Side-chain swaps in a minibinder against a bacterial CheW-like protein

The starting design was a 73-residue, three-helix minibinder that rested its first and third helices against a bacterial CheW-like domain-containing protein. Binding outcomes and structures alike came from computation, and none was measured.

Target: MNNDTVGRTPRRWLEPSTALNRFKPPPGIAGGLVATENRRARYGFRIGGIGLLIDQKTTSEVLERWVVYPLPNVPPWFPGLINLRGNLAPVFDMKQFLQLEEGSREKRWLLVLDQDEGAVGLFIDGLPRPAITRQTLSRLPPLAAALRPHIAGGYVQDEHVWLEFDHRSFFRTLGGQVAEMP

Starting design: MSEEELEEIEKLVRKVKLLAQMLGQRISEEVGERYIREAERIDEEKEELGGKKSIELLKELQQKALREIFGRR

Predicted complex (target, then binder):
């Protein structure tokens, strides 16, 4: 299988500063900044109709183009590995794992969560978006059984729901299933 | 040994080596090198082992690598 990298996209600067919690309030105070609330932005992403928040203590990176190095004899929801600047990371297809319908009209991106040896990639629908996390959900919506244990709560923003997603526990479960294959 | 078995062995050796690279990064170069050496030994001995046995051993090696990658924190 000759899957040399043929497509590359410059990393979008969407997330490094917001995901890393590195920013102080903008320095525009000295430049006449209009006083606005000084909250850290939270970002979420979509897997089909499901909105999931990126954990605030997680670095993240979005790729428009990627090359997955396939592995034989693994589940279809684990298409293989991706090379991130010389470091290999697993890529998971959450739609396949959760048995969600394909056919989103949004462009598919690869979201990378965490860094180096802890990094994991997943396909997402559209780019991550800012999420307003002020109005908490009183009750979680119906969720697939495989997803529910990894959801700690959620928020409502207009007609959108943003779920607090524990990606580390989720992908550890998926990795464990790969490891337990015969 | 059939041509299909030879192609499968070649494919499996490549994939074990890819996982060995990942193990070298996440665990240690020494661990990765052990998987590379074992995959190469099976490939070198495939005529004596036979195609079926060689494929079986390589699949076991791949699964062992995946367990080591995903079984750690």
């Amino acid at each position: 299988m000759n899957n040399d990298t043929v497509g590359r996209t410059p990393r979008r600067w969407l997330e490094p500063s917001t995901a890393l919690n590195r920013f102080k309030p903008p320095p525009g105070i000295a430049g006449g900044l209009v006083a606005t609330e000084n909250r850290r932005a939270r970002y979420g992403f979509r897997i089909g109709g499901i909105g999931l928040l990126i954990d605030q203590k997680t670095t993240s990176e979005v790729l428009e183009r990627w090359v997955v190095y396939p592995l034989p004899n693994v589940p279809p929801w684990f298409p293989g590995l991706i090379n991130l600047r010389g470091n290999l990371a697993p890529v998971f297809d959450m739609k396949q794992f959760l048995q969600l319908e394909e056919g989103s009209r949004e462009k598919r991106w690869l979201l990378v969560l965490d860094q180096d040896e802890g990094a994991v990639g997943l396909f997402i629908d559209g780019l991550p978006r800012p999420a307003i996390t002020r109005q908490t959900l009183s009750r979680l919506p119906p969720l697939a059984a495989a997803l529910r244990p990894h959801i700690a709560g959620g928020y409502v923003q207009d007609e959108h729901v943003w779920l607090e997603f524990d990606h580390r526990s989720f992908f550890r479960t998926l990795g464990g299933q790969v490891a337990e294959m015969p | 040994m059939s041509e299909e078995e030879l192609e499968e062995i070649e494919k499996l050796v490549r994939k074990v080596k890819l996982l060995a690279q990942m193990l070298g990064q996440r665990i240690s170069e020494e661990v990765g090198e052990r998987y590379i050496r074992e995959a190469e030994r099976i490939d070198e001995e495939k005529e004596e082992l036979g195609g079926k046995k060689s494929i079986e051993l390589l699949k076991e090696l791949q699964q062992k690598a995946l367990r080591e990658i995903f079984g750690r924190r």

Helix 1 ran from the target's Tyr69–Pro72 loop across the strand residues Leu81 and Leu88–Pro90 to the loop around Glu117. Helix 3 met the target's Pro72 and Asn73, a nonpolar patch including Phe78 and Phe92, and the C-terminal helix. Each variant was made from the running best and compared with it.

L19K/R26K ranked far worse than the starting design and could not be placed reliably on the target. In helix 1, Leu19 had lain against the target's Leu71, while Arg26 had hydrogen-bonded to the backbone of its Glu117 and Ala119. Lysine brings charge to the greasy site and lacks arginine's broad hydrogen-bonding head at the other, so either swap could have been responsible.

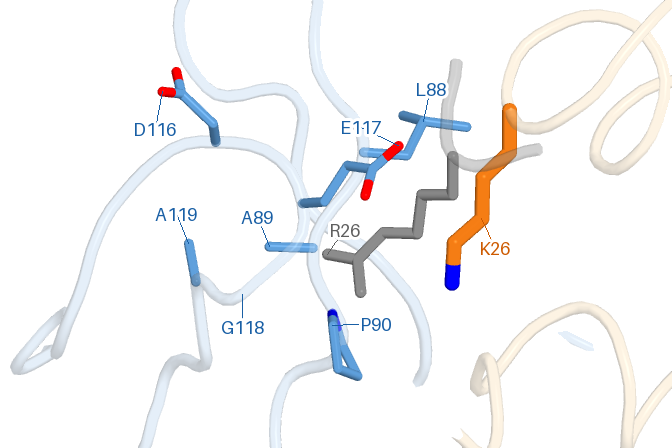
R26K beside target Leu88–Pro90 and Asp116–Ala119, with the old side chain gray, the new one orange and target residues blue. Each close-up shows one of several predicted models, with close polar atoms joined by dashes; a bond that most other predictions lack is treated as absent in the text.

K11E/E45L outperformed the starting design in silico and became the running best. Lys11 in helix 1 had touched the target's Pro72, whereas Glu11 made no lasting contact, and position 45 in helix 2 engaged the target in neither form. The contacts did not explain the gain, though leucine may have stabilized the binder's own fold.

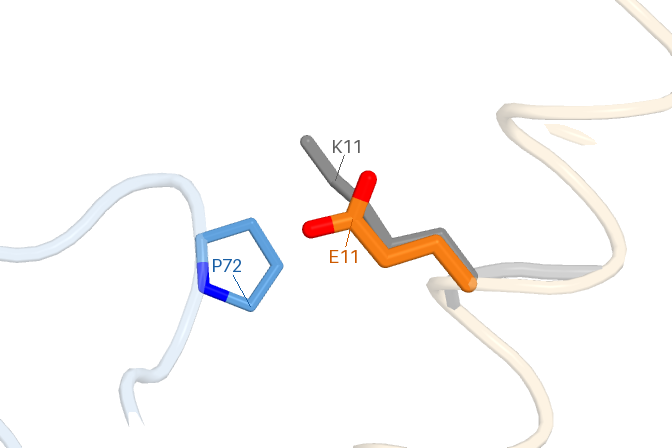
K11E near target Pro72.

K52P/A65V ranked better again and was carried forward. Neither helix 3 position held a target contact before or after, but the binder's Leu19 now reached the target's Leu81 and Met22 settled against its Ala89. Proline can favor the start of a helix and valine adds nonpolar bulk, so the benefit may have come through the shape of the bundle.

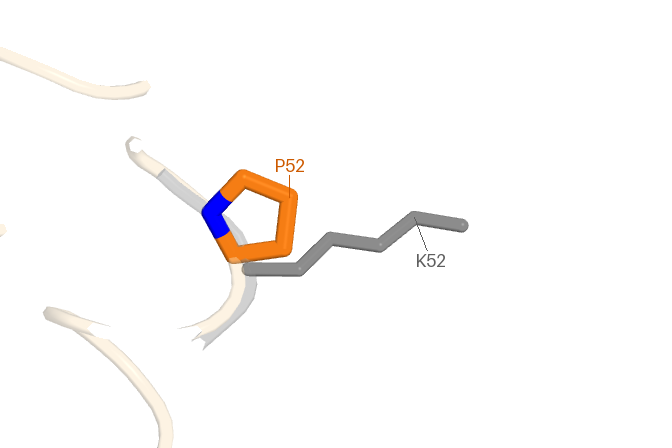
K52P, with no target residue close enough to draw.

Predicted affinity was far lower for Q25R/F70Y. In helix 1, Arg25 kept Gln25's hydrogen bond to the backbone of target Gly86 and bonded to Asn87, but lost the bond to Leu88. In helix 3, Phe70 had nestled among the target's Phe78, Pro90, Phe92, Gly175 and Val178, of which Tyr70 retained only Gly175. A hydroxyl probably suited this nonpolar pocket poorly, although the swaps were not separated.

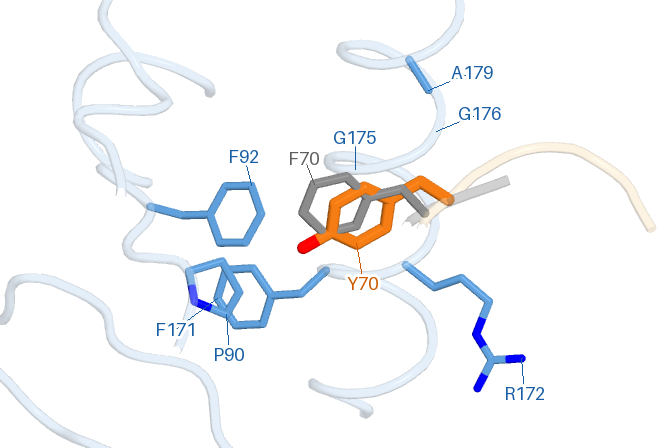
F70Y among target Pro90, Phe92, Gly175 and Ala179.

Q25S/Q63K was predicted to be highly damaging. The shorter Ser25 gave up the hydrogen bonds to the target's Gly86 and Leu88. Gln63 in helix 3 had bonded to the backbone of target Val178, Ala179 and Met181, while Lys63 only grazed the latter two. An amide can both donate and accept hydrogen bonds, which may suit this helix end better than a lysine amine.

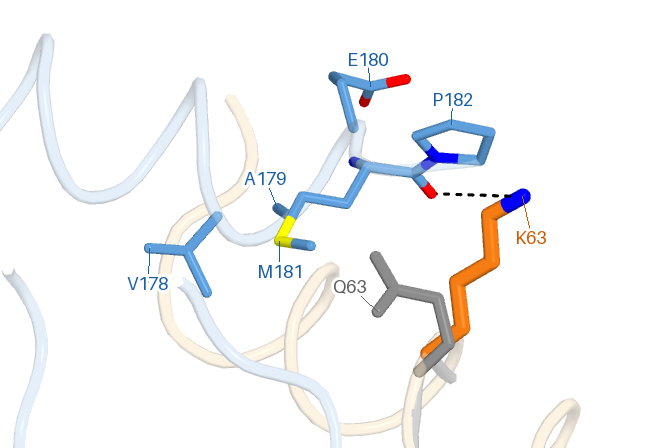
Q63K beside target Val178–Pro182.

R67M/F70L underperformed by a wide margin in silico, with no dependable bound arrangement. Arg67 in helix 3 had leaned on the target's Ala179, next to the pocket holding the binder's Phe70. Leucine is nonpolar but smaller and not flat, so it may have underfilled that pocket; losing the arginine could also have mattered.

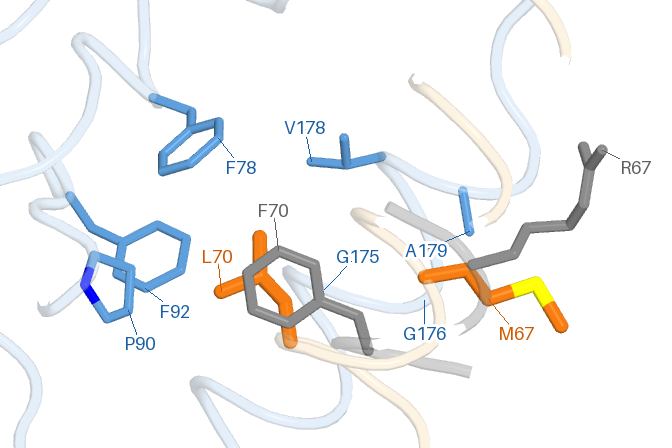
F70L and R67M near target Phe78, Pro90, Phe92, Val178 and Ala179.

L19M/Q21E ranked far worse, and its position on the target was uncertain. In helix 1, Leu19 had bridged the target's Leu71 and Leu81, and Gln21 had rested on its Leu88. Methionine is more flexible than leucine, and glutamate would put a charge beside a nonpolar surface, so both were plausible liabilities.

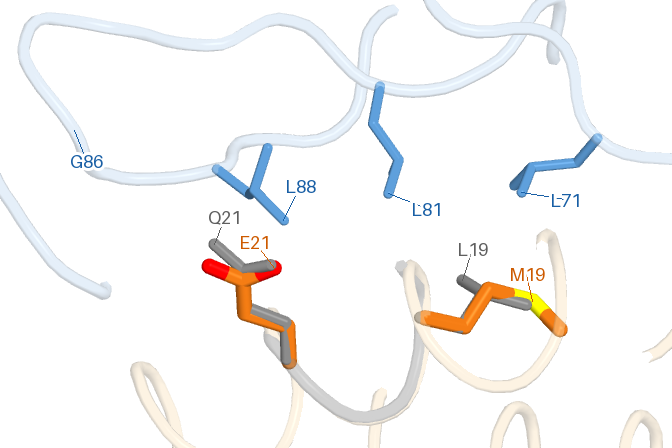
L19M and Q21E beside target Leu71, Leu81, Gly86 and Leu88.

Q25T/R26I was predicted to bind far more weakly and yielded no trustworthy complex. In the running best, Gln25 bonded to the target backbone at Gly86 and Leu88, and Arg26 did so at Leu88, Glu117 and Ala119. The short, beta-branched replacements were unlikely to reproduce this network, and both are less comfortable in a helix.

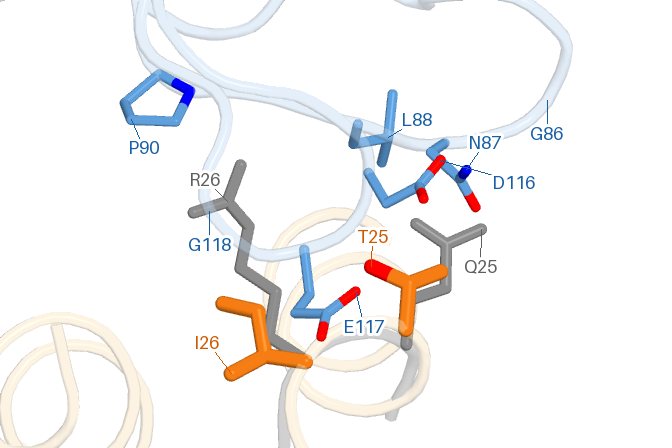
R26I and Q25T near target Gly86–Leu88 and Asp116–Gly118.

Q25R/R67F also ranked far worse, without a well-defined binding mode. It replaced the amide facing target Gly86 and Leu88 with a long cation, and the flexible chain over target Ala179 with a rigid ring. Arg25 had now appeared in two poor variants, suggesting a bad fit, though each carried a second swap.

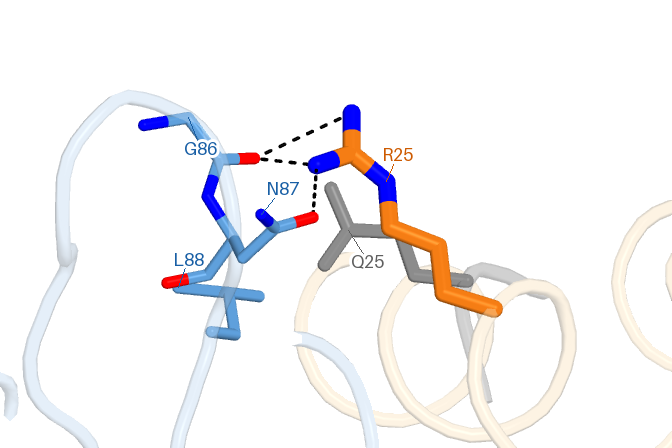
Q25R beside target Gly86, Asn87 and Leu88.

For R26L/R73G, predicted affinity fell steeply and the binder found no reliable placement. Arg73, the binder's C-terminal residue, had held no stable target contact. Suspicion therefore fell on Leu26, whose side chain could not supply Arg26's hydrogen bonds to the backbone of target Leu88, Glu117 and Ala119.

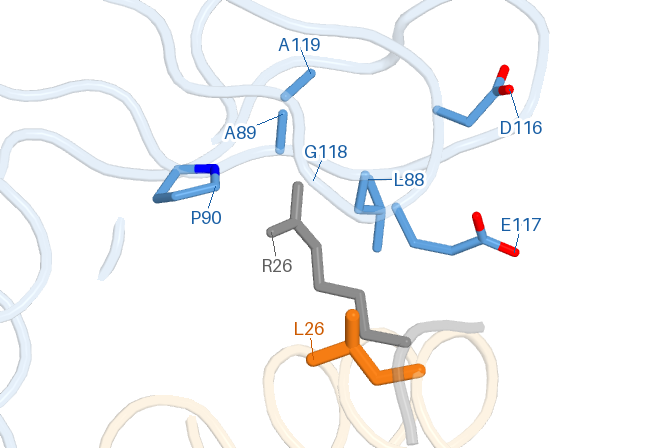
R26L near target Leu88–Pro90 and Asp116–Ala119.

L18P/R73K was predicted to be tolerated, ranking level with the running best, and was not kept. Leu18 in helix 1 had covered the target's Tyr69, Leu81 and Leu88; Pro18 only skimmed the two leucines, and position 73 stayed free. The binder's Lys15 and Lys59 also lost touch with target Leu71 and Asn73, respectively. These losses left the tie unexplained, especially as proline usually disrupts a helix.

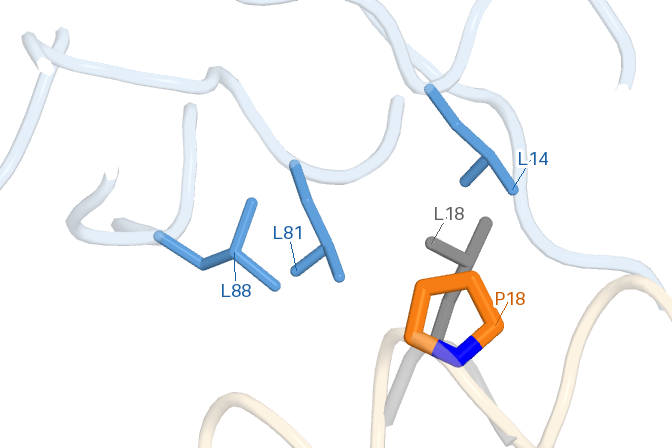
L18P near target Leu14, Leu81 and Leu88, with the old binder laid onto the new pose.

R14K/K15A was predicted to bind far more tightly and became the running best. Position 14 in helix 1 had no persistent target contact either way. Lys15 had stretched along the target's Pro70, Leu71 and Pro72, hydrogen-bonding to the Pro70 backbone. Ala15 touched only Pro72, which the binder's Glu11 now reached too. A small, helix-favoring residue may have let this nonpolar loop sit more snugly without burying a charge, although K15A was not tested alone.

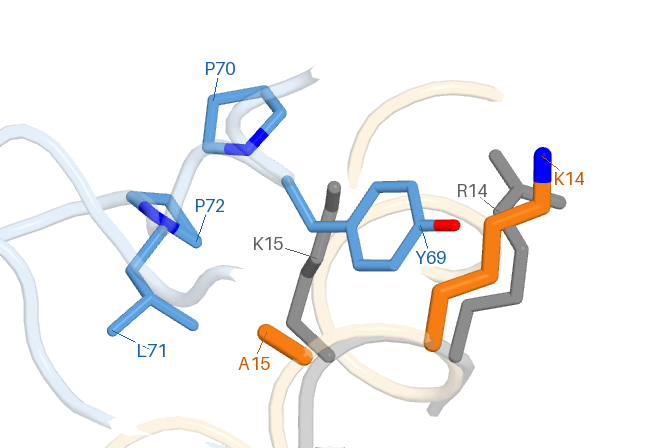
K15A and R14K beside target Tyr69–Pro72.

L6E/K59R left the ranking essentially unchanged and was not retained. Position 6 in helix 1 stayed off the interface, and Arg59 in helix 3 brushed the target's Asn73 as lightly as Lys59 had, consistent with peripheral roles.

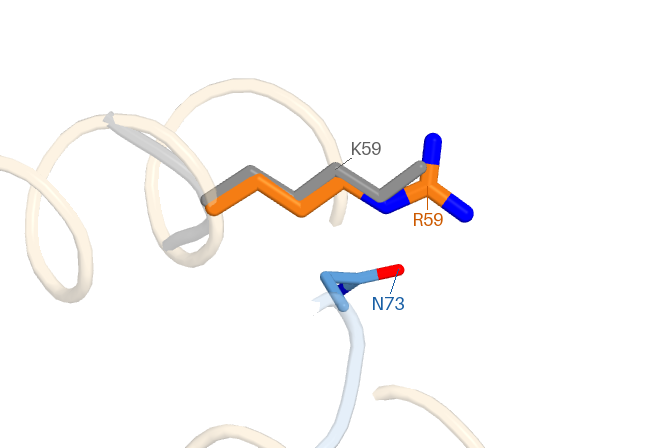
K59R near target Asn73.

L18A/M22H underperformed the running best in silico. Ala18 lost Leu18's contact with the target's Tyr69. Met22, also in helix 1, had spread over target Leu81, Leu88, Ala89 and Pro90, whereas His22 engaged only Leu88, adding a hydrogen bond to its backbone. The binder's Arg26 also lost its bonds to the target backbone. The new polar contact apparently did not make up for these losses.

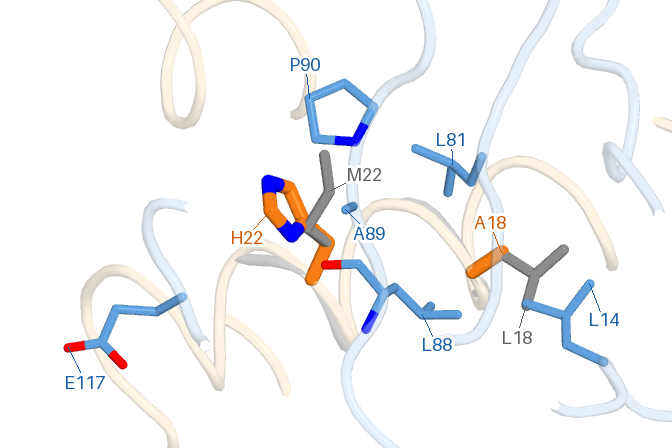
M22H and L18A near target Leu81, Leu88–Pro90 and Glu117, with the old binder laid onto the new pose.

Predicted affinity was lower for L18F/Q62E. Phe18 met the target's Tyr69 as leucine had. In helix 3, Glu62 stayed against target Pro72 but exchanged Gln62's hydrogen bond to that residue's backbone for one to Asn73. A carboxylate cannot donate to a backbone carbonyl, which may explain the decline, though the bulkier Phe18 could have contributed.

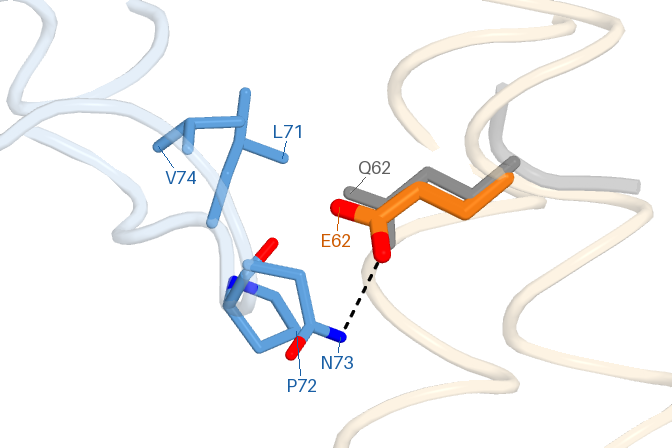
Q62E beside target Leu71–Val74.

L12F/M22W ranked about the same as the running best and was not adopted. In helix 1, Phe12 extended Leu12's contact with target Pro72 to Asn73, while Trp22 covered target Leu81, Leu88 and Pro90 but not Ala89. The binder's Leu18 gained nonpolar contacts, but Leu19 left target Leu81, and Gln25 and Arg26 lost their bonds to target Gly86 and Leu88, respectively. Gains and losses may have balanced.

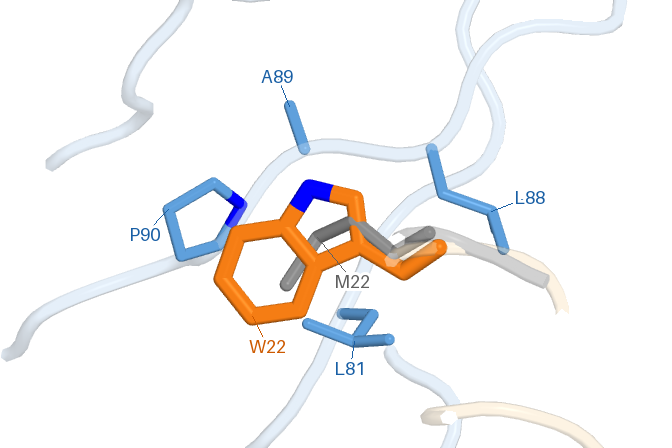
M22W against target Leu81, Leu88, Ala89 and Pro90.

L12F/Q25A was predicted to be tolerated, with no advantage, so the running best stood. Phe12 again touched the target's Pro72 and Asn73. Ala25 gave up the bonds to target Gly86 and Leu88 and the contact with Asn87, and merely grazed Glu117. Unless Phe12 compensated, Gln25's hydrogen bonds were dispensable, which shifted suspicion in the earlier position 25 variants toward the accompanying swaps or the particular replacements.

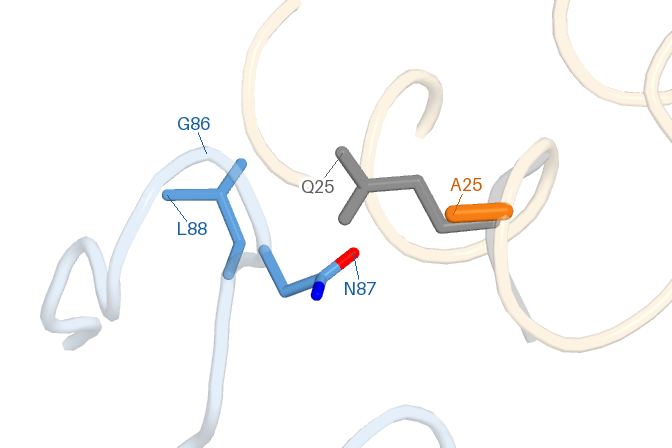
Q25A beside target Gly86, Asn87 and Leu88.

The best design overall carried K11E/R14K/K15A/E45L/K52P/A65V. It ranked far better than the starting design, and its interface was predicted with confidence.

Final design: MSEEELEEIEELVKAVKLLAQMLGQRISEEVGERYIREAERIDELKEELGGPKSIELLKELQQKVLREIFGRR

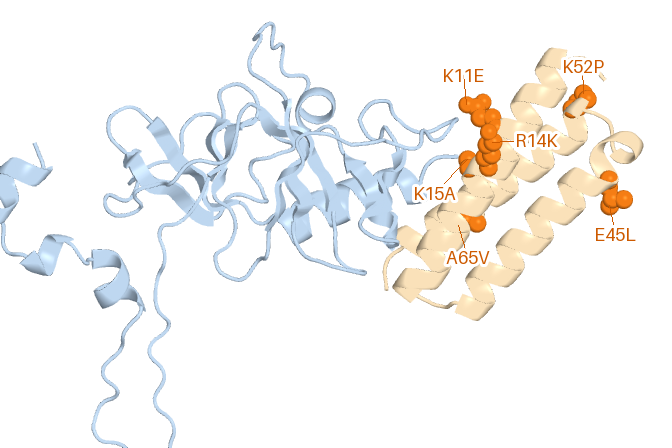
The whole final complex, with the target pale blue, the binder pale orange and side chains that differ from the start as orange spheres.

The predictions favored a binder that covered the target's nonpolar surface and hydrogen-bonded to the backbone around it. The nonpolar core comprised the binder's Leu19 against target Leu71 and Leu81, Met22 or a similarly large hydrophobic residue over Leu81 and Leu88–Pro90, and Phe70 in the Phe78/Pro90/Phe92 pocket, with Leu66 against Val178. The favored polar anchors were the binder's Arg26 at the target's Glu117 loop, Gln62 at Pro72 and Gln63 at the C-terminal helix. Alanine at binder position 15, introduced with Lys14, accompanied the largest predicted gain, and swaps away from the interface also appeared to help.

The predictions disfavored variants that replaced the binder's Leu19, Arg26, Arg67 or Phe70, even conservatively, or put charge at positions 21, 62 or 63 or histidine at 22. Position 25 accepted alanine, whereas variants with arginine, serine or threonine there fared poorly. Because every swap came with a partner, these preferences remained inferences about individual positions.